# Fitting a minibinder to amidophosphoribosyltransferase

This site on an alphaproteobacterial amidophosphoribosyltransferase mixes hydrophobic side chains with polar groups and exposed backbone, spread over helices and loops. Covering nonpolar surface is generally favorable, but polar groups that lose their water need new partners. A helical binder of 88 residues has to balance both demands.

Target sequence: MGVGTKIVEGLQPLVDLVYPPRCPACGEAVASQGGLCLNCWSGIVSPEGHDIAENGESIGEKSVIAATLYNDISRKLILNFKHGGKTSLAKLLGQMMASKLPLANGDHSPLIVPVPLHRTRLWQRGYNQAALLARDLSNRHRGELLVDGLVRTKRTPSLGGLGKKERRAALNGSIAIRKSRATRLQDRRILLVDDVLTSGATSDACIAALKSGGARSVQLVCFARVVD

Starting binder: SAYEEFPRVAEEAFAYLGSLIFDLNNNKLYKEFQDLLKEILKSERKDMARMKQKIIDFMRYVISKGLLNEEEIQELRGFIARLEAIPN

Predicted complex (target, then binder):
């Protein structure tokens, strides 16, 4: 007595032979370009915008906006974004992030600042996923892009496997505002952009640099946040 | 046959609905969408007529919320018509 035939397991293999649009998470054929398939949509969580208590050490309470939670599906999107098609995935992830943000009209437009690229290898030149997302949010009228508002001042070791205290120590002094942009940051609302929020050590360093540089407020917007 | 056509139309409809409803940033509606989607993913061929009607009803429900522009409404009405054309 096996599992009965599922309705949605039909004739997908034949459609795959004509190069249809593919789900950017799992690679299955989809009806529309850049869209997720049914299975992948079933795994995309839309978190409610709950305040995080100030006694937490992260960016703080209502300052964190995530499009989704980190899970098997969002992880696949993030990995494919890091390793593959950049423009179409940036648009998909950027749209999902933008849906959580108000349009920036009038006098209160925030500056959109990406977390600066973390480099762990000497001559590897990667593109900055956070910068691609920040540009997409600016194109969607969520704020004014300031792509180089933050810089890395020194290399840091890989943060994987480190505890919270060790991560903060490794990041001490490694992220700063770009001095030539300091005037633009004064008294401004900042949308800090990253692809994934894990421990918050990198974003905390960015927020500290921005606030020390005179930013009025900082909100983090990310595609996926890890929840324990 | 209907057992081949329904999964195709359903997959197209939910790919469109997923983006549409996620972008509305309406957590209650998105949870209702996900609950329906999970039910369909667990369904079997014997459930087709019931699932087809649930999808149609959900799309009408989404239209009734008044959150969609005219183009979006016409897309959903198009899917409803395609689903209604599939025999039970």
């Amino acid at each position: 007595m096996g599992v009965g035939t599922k309705i949605v397991e039909g004739l997908q293999p034949l459609v795959d032979l004509v190069y249809p649009p593919r789900c950017p998470a799992c690679g299955e054929a989809v009806a529309s370009q850049g869209g997720l398939c049914l299975n992948c949509w079933s795994g995309i969580v839309s978190p409610e915008g709950h305040d995080i208590a100030e006694n937490g050490e992260s960016i703080g309470e209502k300052s964190v906006i995530a499009a989704t939670l980190y899970n098997d599906i969002s992880r696949k999107l993030i990995l494919n974004f890091k390793h593959g098609g950049k423009t179409s995935l940036a648009k998909l992830l950027g749209q999902m992030m933008a849906s959580k943000l108000p349009l920036a009209n009038g006098d209160h437009s925030p500056l959109i600042v990406p977390v600066p690229l973390h480099r762990t290898r000497l001559w590897q030149r990667g593109y900055n996923q956070a910068a691609l997302l920040a540009r997409d949010l600016s194109n969607r009228h969520r704020g004014e892009l300031l792509v180089d508002g933050l810089v890395r001042t020194k290399r840091t070791p890989s943060l994987g496997g480190l505890g919270k205290k060790e991560r903060r120590a490794a990041l001490n002094g490694s992220i700063a505002i770009r001095k030539s942009r300091a005037t633009r940051l004064q008294d401004r609302r900042i949308l800090l952009v990253d692809d994934v929020l894990t421990s918050g050590a990198t974003s905390d360093a960015c927020i500290a640099a921005l606030k020390s540089g005179g930013a009025r407020s900082v909100q983090l917007v990310c595609f996926a946040r890890v929840v324990d | 046959s209907a057992y081949e056509e329904f999964p195709r139309v359903a997959e197209e409809a939910f790919a469109y609905l997923g983006s549409l409803i996620f972008d509305l940033n309406n957590n209650k509606l998105y949870k209702e969408f996900q609950d329906l989607l999970k039910e369909i993913l667990k369904s079997e061929r014997k459930d087709m007529a019931r699932m087809k009607q649930k999808i149609i009803d959900f799309m009408r429900y989404v239209i009734s919320k008044g959150l969609l522009n005219e183009e979006e409404i016409q897309e959903l009405r198009g899917f409803i018509a395609r689903l209604e054309a599939i025999p039970n």

All structures and outcomes here are computed predictions, and none comes from an experiment. Each mutant is compared with the parent sequence, the best design up to that point. Residues belong to the binder unless marked as the target's.

## 1. E12→L and L37→E

What happens when helix 1 trades a glutamate for leucine and helix 2 does the reverse?

Result: Predicted affinity decreases. In the parent sequence, E12 touches target A31, and L37 lies against target L38, W41 and S42. The mutant cannot be placed reliably, so its contacts are unknown. A charge on that largely hydrophobic patch is a plausible cause, though either replacement could contribute.

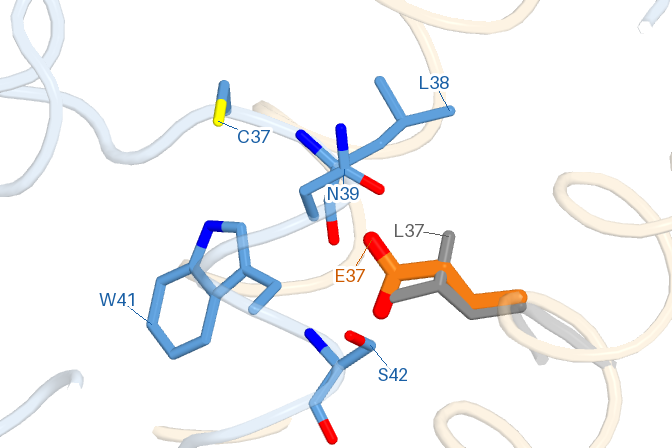
L37→E laid onto the parent pose, with the old side chain gray, the new one orange, and target residues including L38, W41 and S42 blue. The close-ups each come from a single predicted structure, whose polar contacts are dashed; a bond that most other predictions lack is treated as absent in the text.

## 2. A15→L and L41→V

How does a larger hydrophobic residue in helix 1 combine with a smaller one in helix 2?

Result: The pair is predicted to destabilize the complex greatly. A15 only grazes target L36 and W41, while L41 rests on target L38 and N39. No dependable binding mode emerges for the mutant. Leucine may fit poorly at position 15, or valine may be too short at 41.

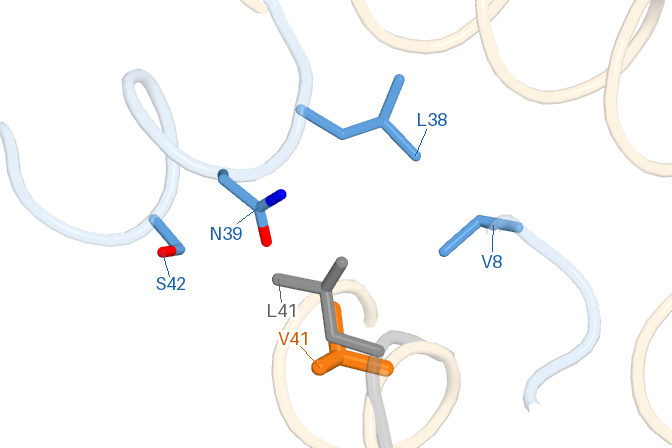
L41→V overlaid on the parent pose, near target L38, N39 and S42.

## 3. N27→D

Does it matter if this helix 2 amide becomes an acid of similar shape?

Result: Predicted binding is sharply reduced. N27 hydrogen-bonds to target S46, whereas the mutant's placement is uncertain. Aspartate's side chain cannot donate a hydrogen bond and would bring negative charge near target E48, either of which could explain the loss.

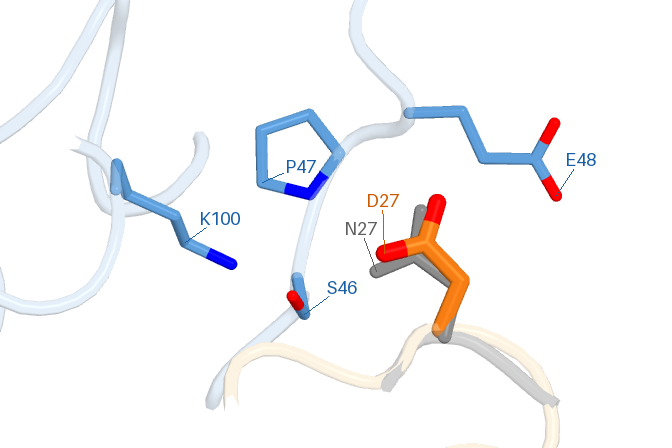
N27→D overlaid on the parent pose, beside target S46, P47 and E48.

## 4. E12→P and N25→Y

What follows from a proline in helix 1 and a tyrosine in the loop after it?

Result: These replacements are expected to reduce affinity. E12 contacts target A31, and N25 hydrogen-bonds to target K100 and the backbone of target S99. With no trustworthy structure for the mutant complex, the reasons are tentative: proline may distort the helix, and tyrosine may not reproduce asparagine's bonds.

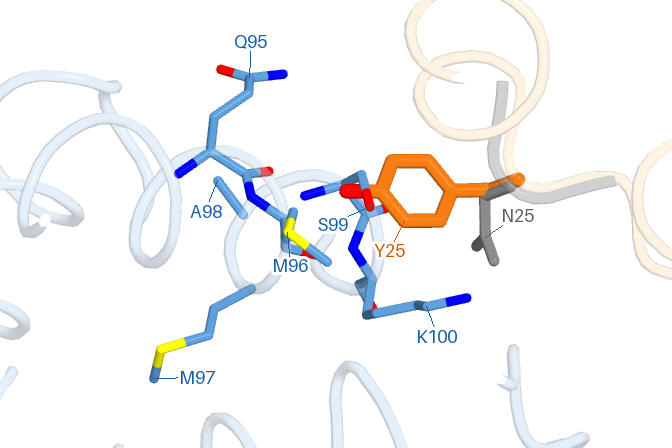
N25→Y overlaid on the parent pose, near target Q95, S99 and K100.

## 5. A15→E and D23→Q

What if helix 1 gains an acid at one position and loses one at another?

Result: Predicted affinity increases greatly, and both replacements are carried forward. Where alanine made little contact, E15 reaches target V30 and A31 and hydrogen-bonds to the latter's backbone. D23 was hydrogen-bonded to target Q95, while Q23 lies against target Q95 and S99.

Elsewhere, new hydrogen bonds include S19 to target Q95 and N27 to target E48, though F33 leaves target W41. The added hold on the target loop probably helps, but neither replacement can take sole credit.

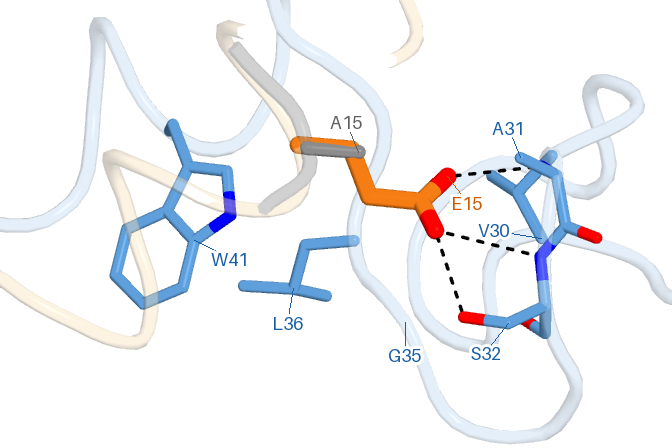
A15→E beside target V30, A31 and S32.

## 6. E11→Q

What is the effect of turning this helix 1 glutamate into its amide?

Result: There is a large predicted gain, and Q11 joins the parent sequence. Both side chains touch target L38, but glutamine adds a hydrogen bond to the backbone of target A29. Unlike a carboxylate, its amide can donate to a backbone carbonyl, which may explain the gain. Meanwhile, N27 bonds to target S46, and N25 loses contact with target S99.

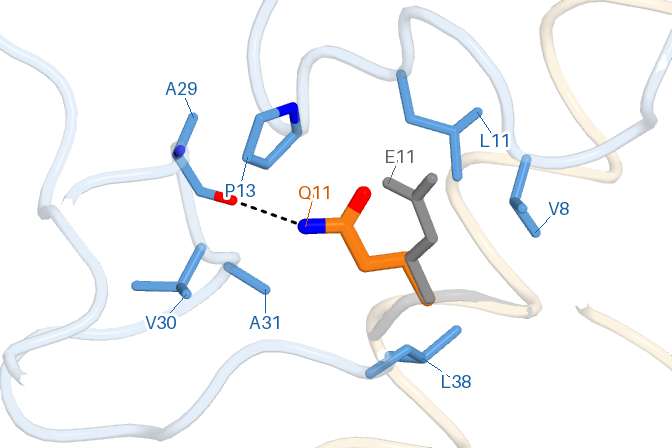
E11→Q with target A29, V30 and L38.

## 7. L37→E

How does this helix 2 replacement fare alone, in the current parent sequence?

Result: Predicted affinity decreases steeply. Leucine covers target L38, W41 and S42, and the glutamate mutant has no well-defined position on the target. Here the effect belongs to position 37, probably because shielding a carboxylate from water is costly without a countercharge.

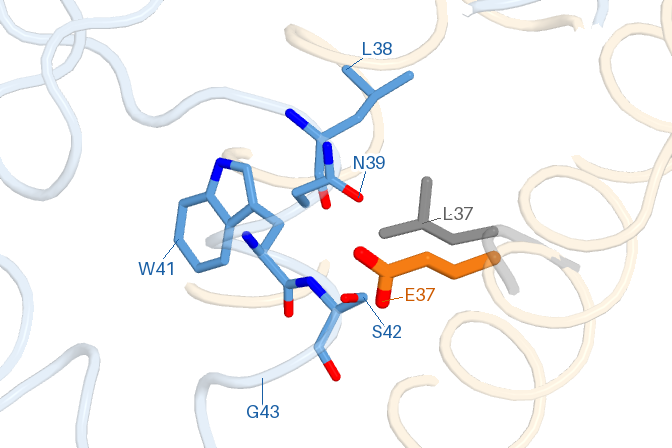
L37→E overlaid on the parent pose, facing target L38, W41 and S42.

## 8. G18→M and Q23→A

What comes of adding bulk at one helix 1 position and trimming it at another?

Result: The predicted loss is large. G18 just brushes target W41, and Q23 meets target Q95 and S99. The mutant's contacts cannot be assigned with confidence. Methionine may crowd the tryptophan, and alanine lacks glutamine's reach, but the two effects cannot be separated.

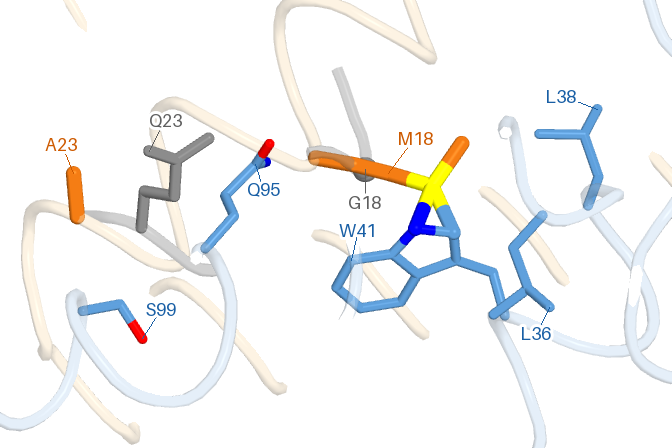
G18→M and Q23→A with target W41, Q95 and S99.

## 9. Q23→I

How does a branched hydrophobic side chain compare with glutamine late in helix 1?

Result: Predicted binding is reduced. Isoleucine touches target Q95 and S99 just as glutamine does, so its own contacts do not explain the difference. It may suit these polar neighbors less well. Elsewhere, S19 loses its hydrogen bond to target Q95, and L41 parts from target L38.

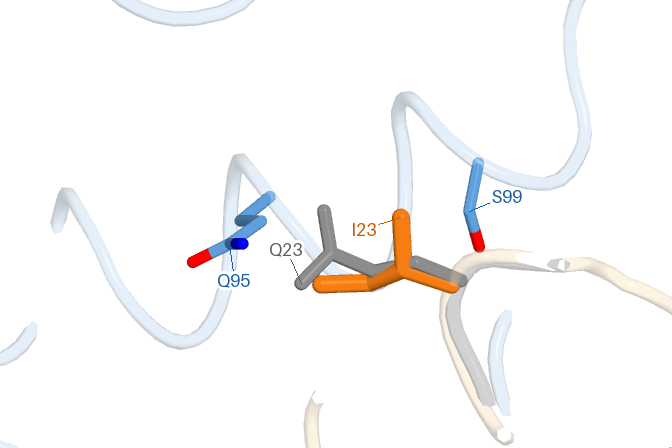
Q23→I next to target Q95 and S99.

## 10. K38→R and I40→Y

What do two bulkier side chains in helix 2 do?

Result: They are predicted to stabilize the complex, and both are kept. R38 retains lysine's contact with target S42 and adds a hydrogen bond to its backbone. I40 scarcely reached target V8, whereas Y40 leans on target L38.

F22 also gains contact with target A67 and T68, while Q11 leaves target L38. Arginine's hydrogen-bond donors and tyrosine's broad ring may both contribute, in unknown shares.

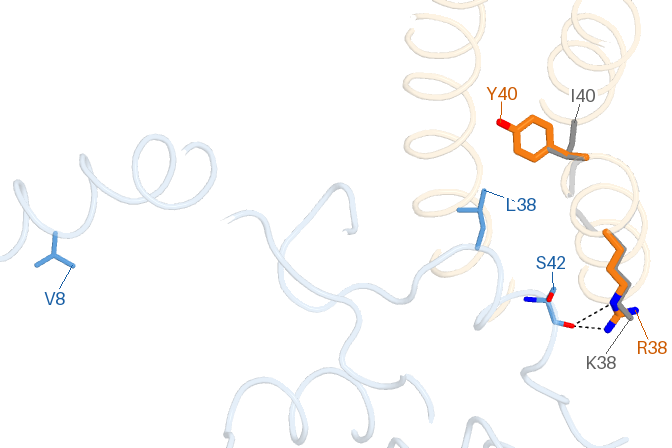
K38→R and I40→Y with target V8, L38 and S42.

## 11. F22→L and L41→V

What if a residue in each of helices 1 and 2 shrinks but stays hydrophobic?

Result: This mutant is expected to reduce affinity substantially. F22 nestles among target W41, I44, S46, A67, T68, M96 and K100, while L22 reaches only target W41, Q95 and M96. V41 gives up leucine's contact with target L38 and merely skims target S42.

The binder also shifts, and Q11 loses its bond to target A29. The missing ring is a likely cause, but L41→V appears in mutant 2's large loss too.

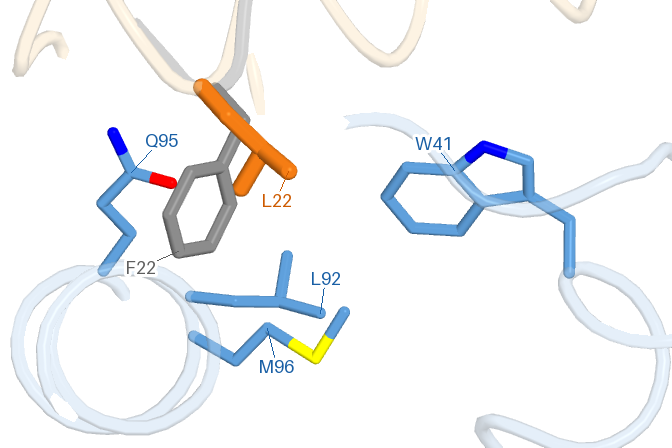
F22→L with target W41, Q95 and M96, the parent binder laid onto the mutant's pose.

## 12. E15→I

Which suits this helix 1 position, glutamate or isoleucine?

Result: With isoleucine, predicted affinity decreases. I15 touches target V30, G35 and L38, but its side chain cannot make E15's hydrogen bond to the backbone of target A31. Q11's bond to target A29 also disappears. This target loop seems to reward hydrogen bonding more than added hydrophobic contact.

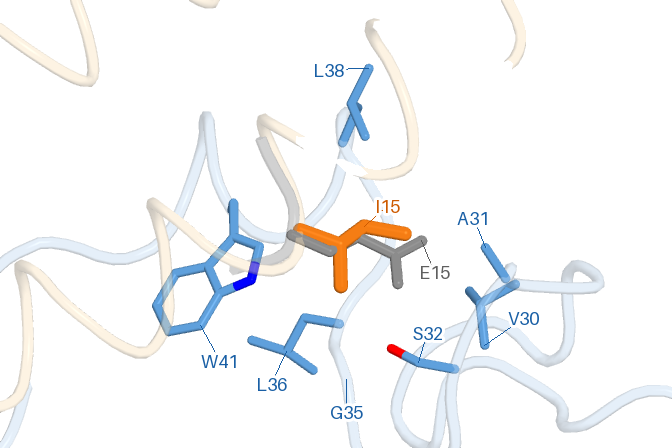
E15→I among target V30, A31, G35 and L38.

## 13. Y30→F and M51→Q

What happens when helix 2 loses a hydroxyl and helix 3 gains an amide?

Result: Predicted binding is essentially unchanged, and the parent sequence stays. Y30 lies against target W41 and S46 and hydrogen-bonds to the backbone of target W41 and I44. F30 loses those bonds but contacts the same residues, suggesting that the ring does much of the work. Neither residue at position 51 has a consistent target contact.

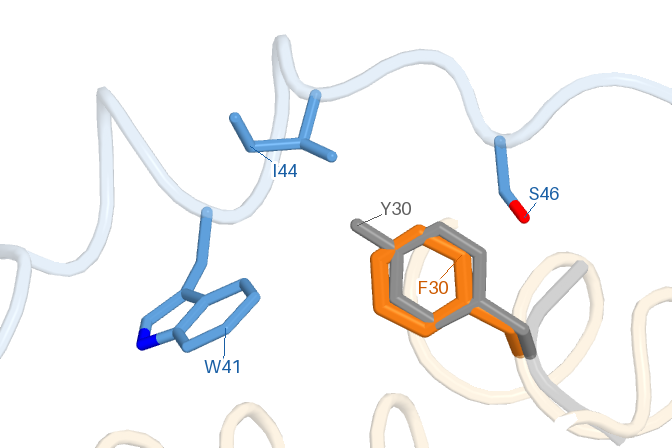
Y30→F against target W41, I44 and S46.

## 14. Q23→G and F33→I

How does the binder respond to glycine in helix 1 and isoleucine in helix 2?

Result: The combination brings a predicted loss. In the current parent sequence, Q23 hydrogen-bonds to target Q95 and contacts target S99, and F33 again rests on target W41. G23 hardly reaches target S99, and I33 makes no lasting contact. The missing contacts could matter, as could glycine's tendency to loosen helices.

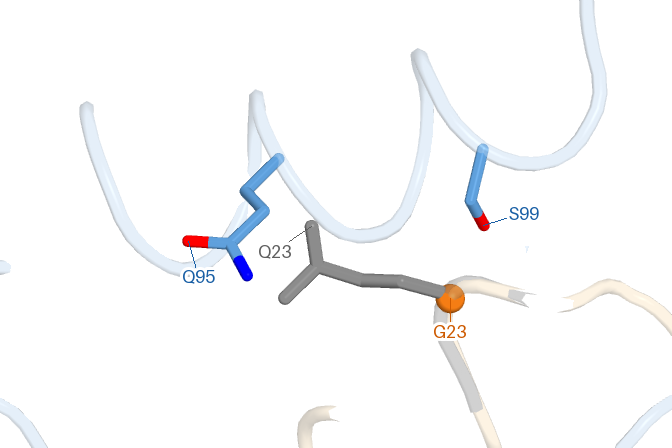
Q23→G near target Q95 and S99.

## 15. E15→G and Y30→E

What if helix 1 sheds a side chain while a ring in helix 2 becomes an acid?

Result: Predicted binding is greatly reduced. The replacements remove the side chain that bonds to target A31 and the ring that covers target W41 and S46. How the mutant would sit is unresolved. Lost contacts, a more flexible helix and a charge beside the tryptophan may each contribute.

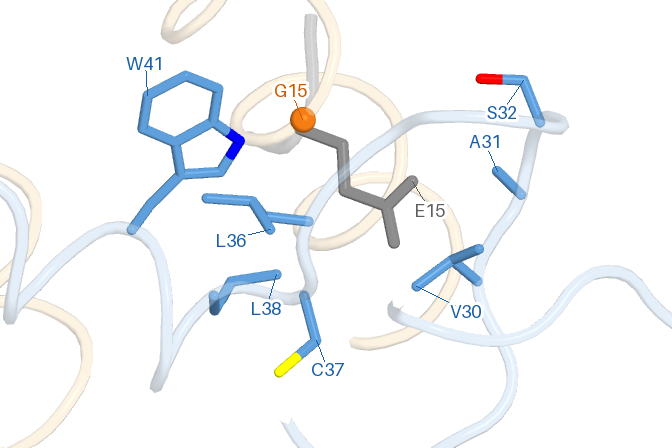
E15→G near target V30, A31 and S32.

## The resulting design

Mutant 10 is the best overall, with a large predicted gain in affinity over the start. It carries E11→Q, A15→E, D23→Q, K38→R and I40→Y.

Final sequence: SAYEEFPRVAQEAFEYLGSLIFQLNNNKLYKEFQDLLREYLKSERKDMARMKQKIIDFMRYVISKGLLNEEEIQELRGFIARLEAIPN

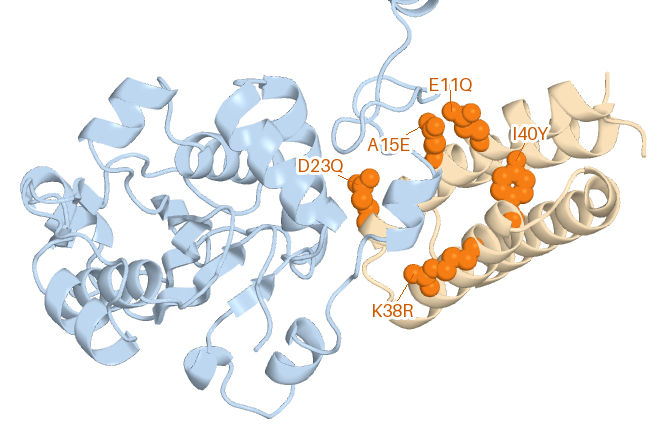
The final complex, with the target pale blue, the binder pale orange and side chains that differ from the start as orange spheres.

## What this target wants

The predictions favor a hydrophobic center over target L38, W41 and M96, supplied by F14, F22, Y30, F33, L37, Y40 and L41. The evidence is most direct for leucine over glutamate at 37. Paired replacements also point to aromatic rings at 22 and 30, with the hydroxyl at 30 apparently optional.

Around that center, they favor hydrogen-bonding side chains: glutamine at 11 and glutamate at 15 for the backbone of target A29 and A31, glutamine at 23 for target Q95, and asparagine at 27 for target S46. Q34 and R38 also bond to target backbone, although Q34 is never varied and R38 arrives together with Y40.

The predictions disfavor acids at 11, 27 and 37, and isoleucine at 15 or 23. Bulk at 18, valine at 41 and new prolines or glycines in helix 1 also look risky, though they appear only in paired replacements.